# Side-chain swaps in a nanobody against a FlgN family protein

The target is a FlgN family protein from Dethiobacter alkaliphilus.

Target sequence: MEVTLTELLDGLTEIYSRQKVLYGKLAEIALWEAKAIKERDMLGLIDLQQVEGQLMEQVQVLDDAKAQLKEVLLSKLPGRRLTMDQLACAAEPAAYIAHHKIVSEINNLLGEIEQTKRNNAYELSQTLQLNRHGVGA

Starting nanobody, numbered sequentially rather than by an antibody scheme: QVQLVESGGGLVQAGGSLRLSCAASGYIYITLFMGWYRQAPGKERELVAGIQIGSGRTYYADSVKGRFTISRDNAKNTVYLQMNSLKPEDTAVYYCAALILGPGVRDYWGQGTQVTVSS

In silico complex, binder last:
């Protein structure tokens, strides 16, 4: 039996759901990194960064799986473009709605992680400048 | 239903080599990922090596880089783990795992094969 567009889209949604769990853990790690920087716990920060790296490797495995499924999906679509109009015309409405929802949730979560990571980088640079110049309590 | 069958485990002296194999069979649209995990007594299961079937990209735990090599035979839905320069700390149950699109995307696990490395 040949795989359907609905089955491919549901498969992508499942992979996104697994990535959402990993991004949730990365968001928690980013908050723990912020706390470690504030408390000047540099060994704790290094440990957290190691866990972060392990989680990012798992995200990459899922990114590669998504790319493979997207290529198969594109091969079944006119013009080989993954647009919402083409998905809405070709897949069951429930599959399209679930896909759109999980992608939106992931984009929101990634935005939160990026913001936390940027603030952590700034706070770390300020901590290091204070240590370098001998300005302390 | 999908089944993963491992083979090739056993007892070997430190510095020796083993080759594990894992064959996937059953209702498979697309195999996305195959790999090997290991679990030693009292430790968490860890990814040892994996391969993305479409791209061929490989992944290795730091502790096995340069000693272990994963490879695939797509015609047989089979992956191999060549384990060289084995150390006592490589002693564990090795599990084949796969991420497969059939009806849905699901994880599949083999029964595990024991690898024991003696000093």
């Amino acid at each position: 039996m040949e795989v359907t567009l609905t089955e491919l889209l549901d498969g992508l949604t499942e992979i996104y759901s697994r990535q959402k769990v990993l991004y949730g853990k990365l968001a928690e790690i980013a908050l723990w990194e912020a706390k470690a920087i504030k408390e000047r716990d540099m060994l704790g920060l290094i440990d957290l960064q190691q866990v972060e790296g392990q989680l990012m490797e798992q995200v990459q495995v899922l990114d590669d799986a998504k790319a493979q499924l997207k290529e198969v999906l594109l091969s079944k679509l006119p013009g080989r473009r993954l647009t919402m109009d083409q998905l809405a015309c070709a897949a069951e409405p429930a599959a399209y709605i679930a896909h759109h929802k999980i992608v939106s949730e992931i984009n929101n979560l990634l935005g939160e992680i990026e913001q936390t990571k940027r603030n952590n980088a700034y706070e770390l640079s300020q901590t290091l400048q204070l240590n370098r110049h001998g300005v302390g309590a | 239903q999908v089944q993963l069958v491992e083979s090739g485990g056993g007892l070997v002296q430190a510095g020796g080599s083993l080759r594990l194999s894992c064959a996937a069979s059953g209702y498979i649209y697309i195999t996305l990922f195959m790999g090997w995990y290991r679990q030693a007594p009292g430790k968490e299961r860890e990814l040892v090596a994996g391969i993305q079937i479409g791209s061929g990209r490989t992944y290795y735990a730091d502790s096995v880089k340069g000693r272990f090599t994963i490879s695939r035979d797509n015609a047989k839905n089979t992956v191999y783990l060549q384990m060289n320069s084995l150390k006592p700390e490589d002693t564990a149950v090795y599990y084949c795992a796969a991420l497969i699109l059939g009806p849905g995307v699901r994880d599949y696990w083999g029964q595990g094969t024991q690898v024991t490395v003696s000093s």

All structures, and all verdicts on whether a swap strengthens, weakens or maintains binding, are computed rather than measured.

1. What does Gln52Asn do in the binder's CDR2 loop? Predicted binding is about unchanged, and the start remains the working design. Gln52 hydrogen-bonds to the backbone of target Val61 and rests against target Asp64. With the shorter asparagine, the nanobody sits differently, and residue 52 bonds to target Asp47 instead. Similar outcomes can thus conceal different poses.

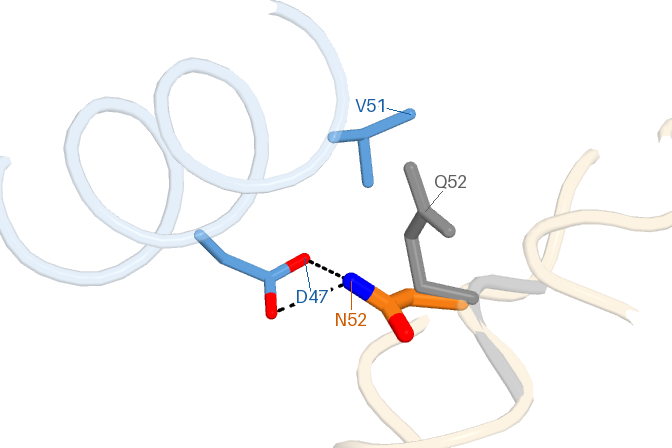
Gln52Asn near target Asp47 and Val51, with the old binder overlaid on the new pose, the old side chain gray, the new one orange and target residues blue. Dashes in these pictures mark polar contacts in a single prediction; the text follows the consensus of the predictions, so the two can differ.

2. How do Tyr27Leu and Tyr29Met in CDR1 fare with Leu101Met in CDR3? The variant is expected to be a far weaker binder and is dropped. Tyr29 lay against target Val3 and Glu7, Tyr27 grazed target Met1, and Leu101 brushed a patch including target Leu8 and Leu69. The replacements are hydrophobic but differently shaped, which may matter, though no reliable pose emerges to show how.

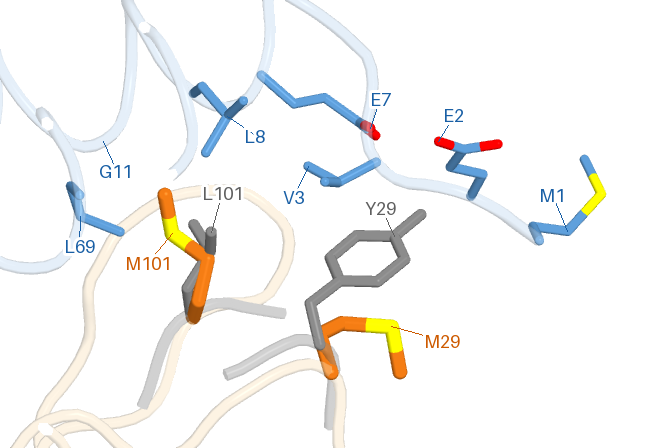
Leu101Met and Tyr29Met, overlaid on the earlier pose near target Val3, Glu7, Leu8 and Leu69.

3. What follows from Gln52Glu, Arg57His and Asp107Val? Together they are predicted to impair binding, so the working design stands. Arg57 in CDR2 formed a salt bridge with target Asp64, and Asp107 in CDR3 formed one with target Arg18. The variant's placement is uncertain, but it plausibly forfeits both pairings while bringing a negative glutamate near the target's negative Asp64.

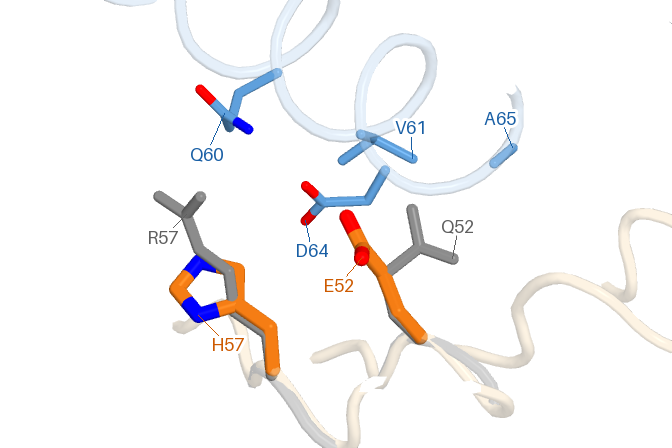
Gln52Glu and Arg57His on the earlier pose, with target Gln60, Val61, Asp64 and Ala65.

4. What is the effect of Leu99Asp alone, in CDR3? The modelled interface deteriorates sharply, and leucine stays. Leu99 only skimmed target Arg18, Leu62 and Ala65, yet the aspartate variant cannot be placed with confidence. Although the target's arginine offers a possible partner, the likelier effect is a costly burial of charge beside nonpolar side chains.

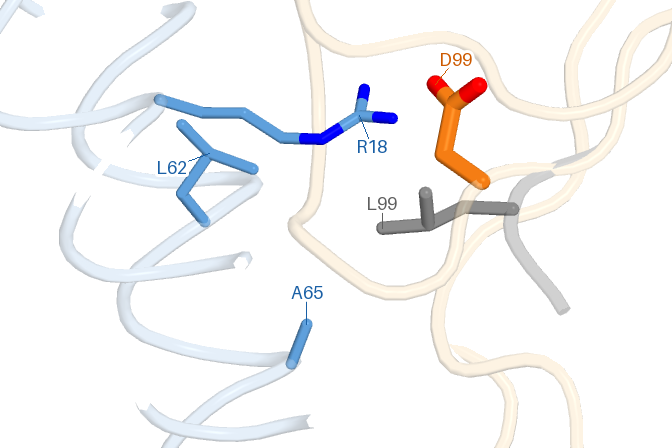
Leu99Asp on the earlier pose, beside target Arg18, Leu62 and Ala65.

5. Where do Gln52Tyr, Tyr59Leu and Asp107Trp leave the design? It is far inferior by the score, and the swaps are discarded. Tyr59 in CDR2 touched target Val61 and hydrogen-bonded to target Asp64, a bond leucine's side chain cannot make. Tryptophan cannot replace the salt bridge to target Arg18, and tyrosine may crowd the space Gln52 occupied. Without a dependable pose, these remain possibilities.

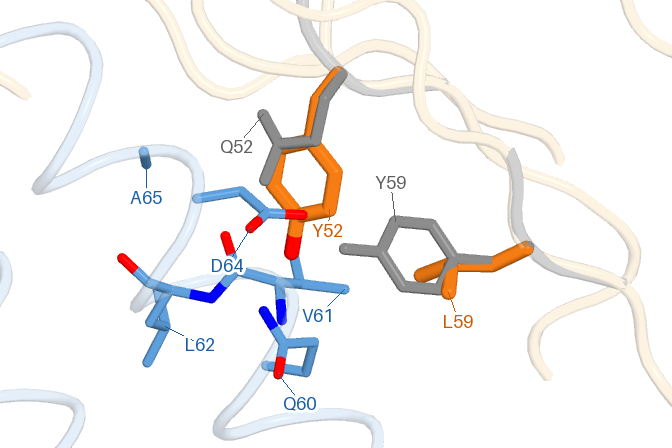
Gln52Tyr and Tyr59Leu on the earlier pose, near target Gln60, Val61 and Asp64.

6. What happens when CDR1 takes Leu32Ser and Phe33Tyr? A much weaker binder is expected, with no trustworthy pose, and neither swap is kept. Leu32 nestled against target Ala65, Gln68 and Leu69, while Phe33 covered target Val61. Both swaps bring hydroxyl groups to a largely nonpolar helix surface, and serine also removes bulk, so poorer hydrophobic packing is a reasonable inference.

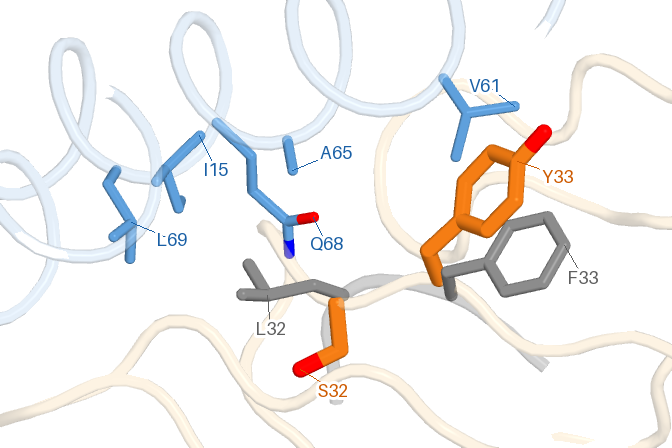
Phe33Tyr and Leu32Ser on the earlier pose, with target Val61, Ala65, Gln68 and Leu69.

7. How does the pair Tyr29Thr and Phe33Trp compare? It is roughly level by the score, leaving the working design as it was. Thr29 keeps tyrosine's contact with target Val3 but not Glu7, and Trp33 covers target Val61 as phenylalanine did. Elsewhere, binder Thr31 gains a backbone hydrogen bond to target Gln68 and binder Val105 reaches target Ile15, while binder Tyr59 loses its contacts with target Val61 and Asp64. Gains and losses may cancel.

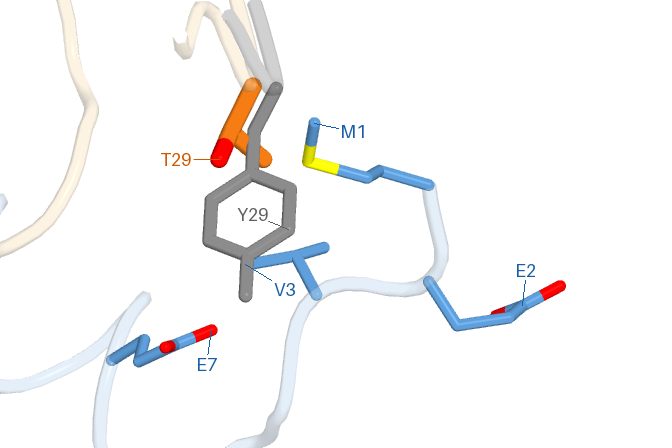
Tyr29Thr beside target Met1, Glu2, Val3 and Glu7.

8. What comes of Tyr29Arg, Val105Leu and Asp107Glu? They are predicted to improve binding, and all three enter the working design. Arg29 retains the contact with target Val3 and adds a salt bridge to target Glu7 and a hydrogen bond to the backbone of target Met1. In CDR3, Leu105 lies against target Glu14 and Ile15, where valine met Gly11 and Glu14. Glu107 preserves the bridge to target Arg18. The new charge pair and the larger hydrophobic side chain could both contribute, but neither is tested alone.

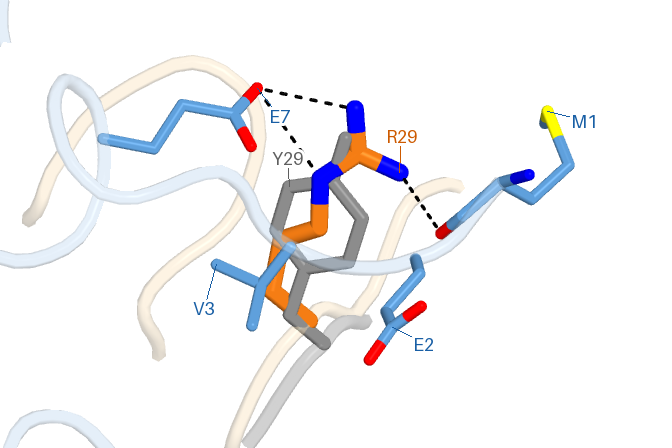
Tyr29Arg with target Met1, Glu2, Val3 and Glu7.

9. What do Thr31Ile and Glu107Asp do together? The modelled interface improves, and both are carried forward. Aspartate, restored at 107, still pairs with target Arg18. Thr31 in CDR1 had a backbone hydrogen bond to target Gln68, whereas Ile31 makes no lasting contact. However, binder Leu32 and Gln52 now bond to that glutamine, and binder Arg57 settles against target Asp64. The benefit may come indirectly, from how the loops sit.

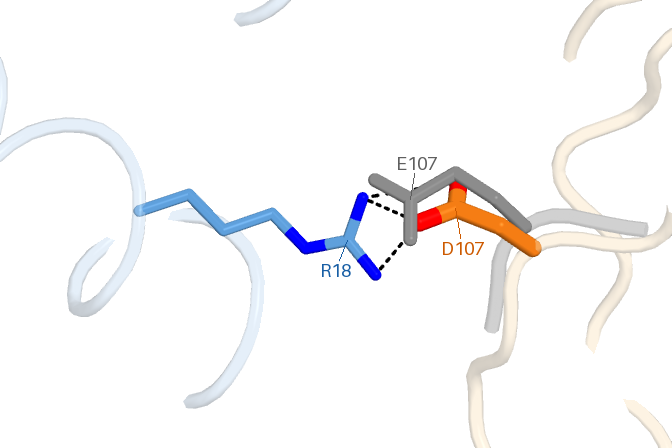
Glu107Asp beside target Arg18.

10. How does the design respond to Leu105Pro? The swap is predicted to impair binding severely and is set aside. In the working design, Leu105 spans target Gly11, Glu14 and Ile15, where the glycine leaves room on the helix surface. Proline yields no convincing pose, probably because its ring reaches less far and constrains the CDR3 backbone.

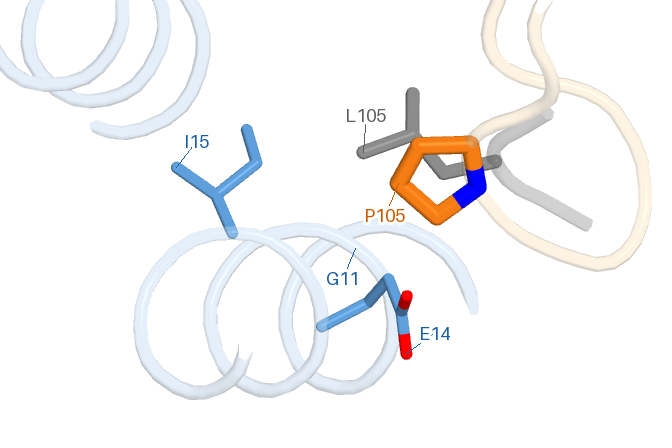
Leu105Pro with target Gly11, Glu14 and Ile15.

11. What about Leu32Asn by itself? The variant is far inferior by the score, so Leu32 remains. Leucine fitted against target Ala65, Gln68 and Leu69, with its backbone bonded to that glutamine. Asparagine is similar in size but polar, and leaves the pose unresolved. This single swap suggests that position 32 needs hydrophobic character, in keeping with trial 6.

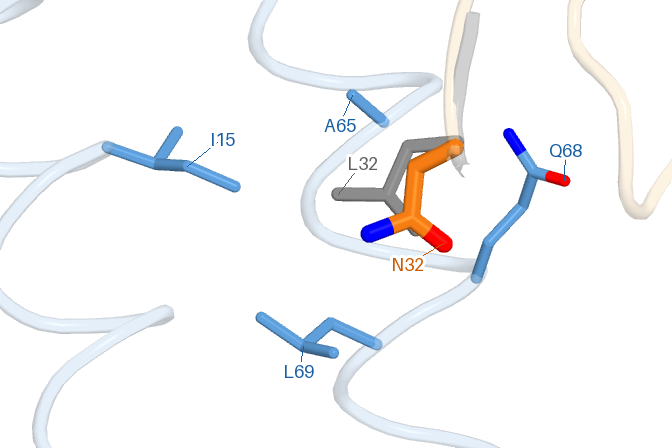
Leu32Asn on the earlier pose, among target Ile15, Ala65, Gln68 and Leu69.

12. What results from Arg29Phe, Phe33Pro and Gln52Ser? The modelled interface deteriorates greatly, and the working design is retained. No pose is reliable, so the reasons must be inferred. Phenylalanine lacks arginine's charge for target Glu7, proline removes the aromatic ring over target Val61, and serine may be too short for glutamine's bonds to target Val61 and Gln68.

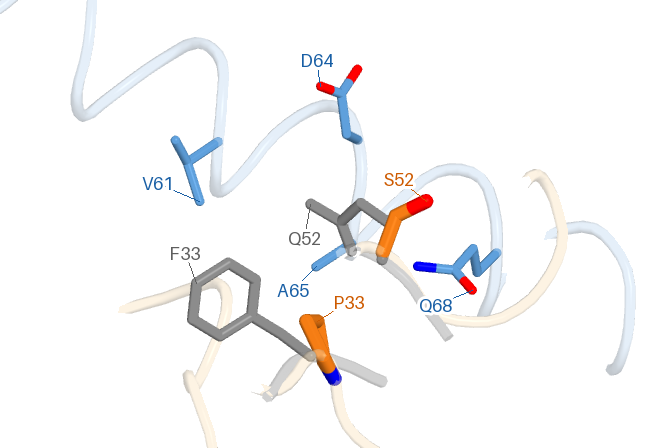
Gln52Ser and Phe33Pro on the earlier pose, near target Val61, Asp64, Ala65 and Gln68.

13. How do Arg29Asn, Ile53Leu and Leu105Ser turn out? This variant is expected to be a far weaker binder, has no clear placement and goes no further. Neutral Asn29 cannot form the salt bridge to target Glu7, and small, polar Ser105 would cover little of target Ile15. Ile53 in CDR2 only grazed target Gln68, but its swap cannot be ruled out as a cause.

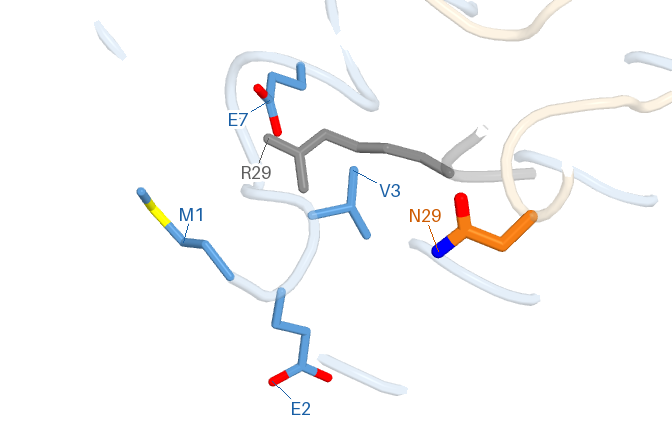
Arg29Asn on the earlier pose, beside target Met1, Glu2, Val3 and Glu7.

14. What is the outcome of Ile30Val with Arg106Phe? The pair is predicted to impair binding and is not adopted. Ile30 in CDR1 leaned on target Val72, whereas the shorter valine merely brushes target Gln68. Arg106 in CDR3 skimmed target Arg18, and phenylalanine finds no steady partner. Binder Ile31 gains a backbone bond to target Gln68, but the contacts acquired in trial 9 disappear. Reduced hydrophobic reach at position 30 may be part of the cost.

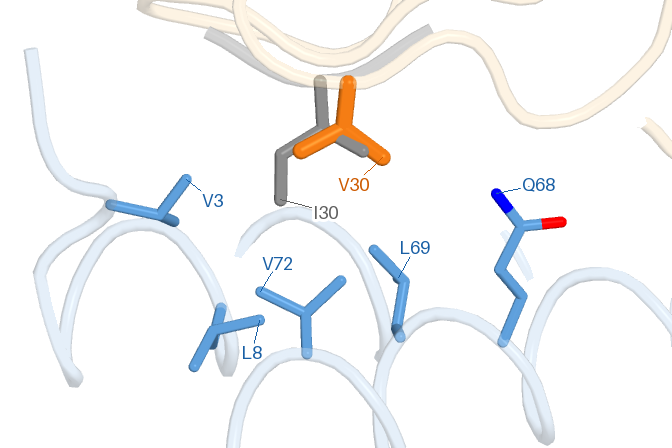
Ile30Val near target Gln68, Leu69 and Val72.

15. What does Gln52Asn do in the present working design? The variant is expected to be a stronger binder and becomes the working design. Asn52 keeps glutamine's bond to the backbone of target Val61 and its contact with target Asp64, but gives up target Gln68. The binder's backbone bond to that residue passes from Leu32 to Ile31. Binder Arg57 shifts its packing from target Asp64 to Gln60, and binder Tyr59 reaches target Glu57. The shorter amide may let CDR2 seat better. In trial 1 the same swap changed the pose without a gain, so its value apparently depends on the swaps adopted since.

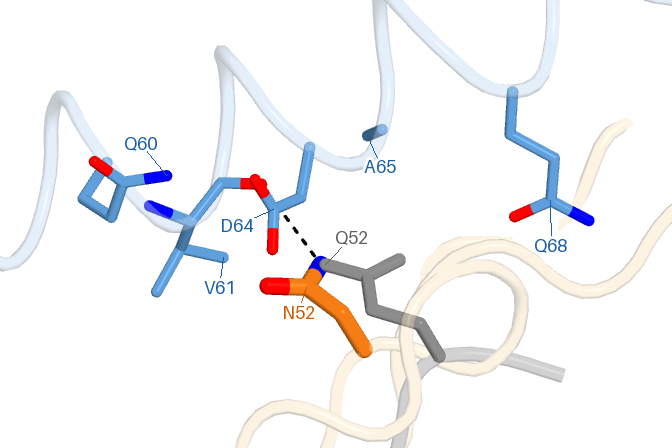
Gln52Asn with target Gln60, Val61, Asp64, Ala65 and Gln68.

16. How do Leu32Trp and Arg57Ser fare? The result is far inferior by the score, and both are rejected. Tryptophan may be too bulky for leucine's place against target Ala65, Gln68 and Leu69, while serine probably cannot reach target Gln60 as arginine did. With both changed and no credible pose, their effects cannot be separated.

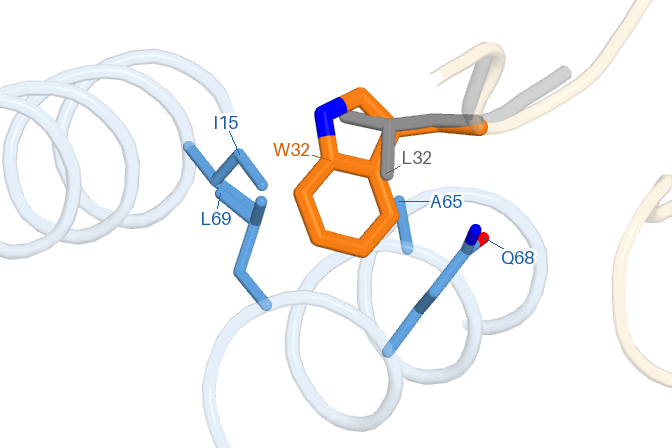
Leu32Trp on the earlier pose, among target Ile15, Ala65, Gln68 and Leu69.

The best design overall comes from trial 15. It carries Tyr29Arg, Thr31Ile, Gln52Asn and Val105Leu, has a confidently modelled interface, and is expected to be a far stronger binder than the start.

Final sequence: QVQLVESGGGLVQAGGSLRLSCAASGYIRIILFMGWYRQAPGKERELVAGINIGSGRTYYADSVKGRFTISRDNAKNTVYLQMNSLKPEDTAVYYCAALILGPGLRDYWGQGTQVTVSS

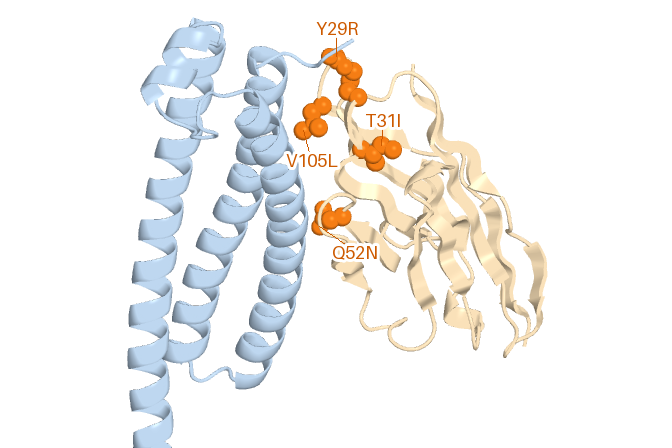
The whole final complex, with the target pale blue, the binder pale orange and side chains that differ from the start as orange spheres.

Against this target, the predictions favor a hydrophobic centre in CDR1: binder Ile30 on target Val72, binder Leu32 on target Ala65, Gln68 and Leu69, and an aromatic residue at 33 over target Val61. In CDR3, they favor leucine at 105 against target Gly11, Glu14 and Ile15, and retaining Leu99 despite its light contacts.

Around that centre, they favor complementary charges and hydrogen bonds. Binder Arg29 meets target Glu7 and the target's N-terminal backbone, and an acidic residue at 107 pairs with target Arg18. Asparagine suits position 52 alongside the other retained swaps, bonding to the backbone of target Val61. Binder Ser55 bonds to target Asp64, the backbones of binder Ile31 and Gly54 engage target Gln68, and binder Arg57 and Tyr59 lie against target Gln60.

The predictions most clearly disfavor a polar side chain at 32, a negative charge at 99 and proline at 105. Less directly, the combined swaps argue against removing the salt bridges, shortening residue 30 or placing bulky rings at 32, 52 or 107.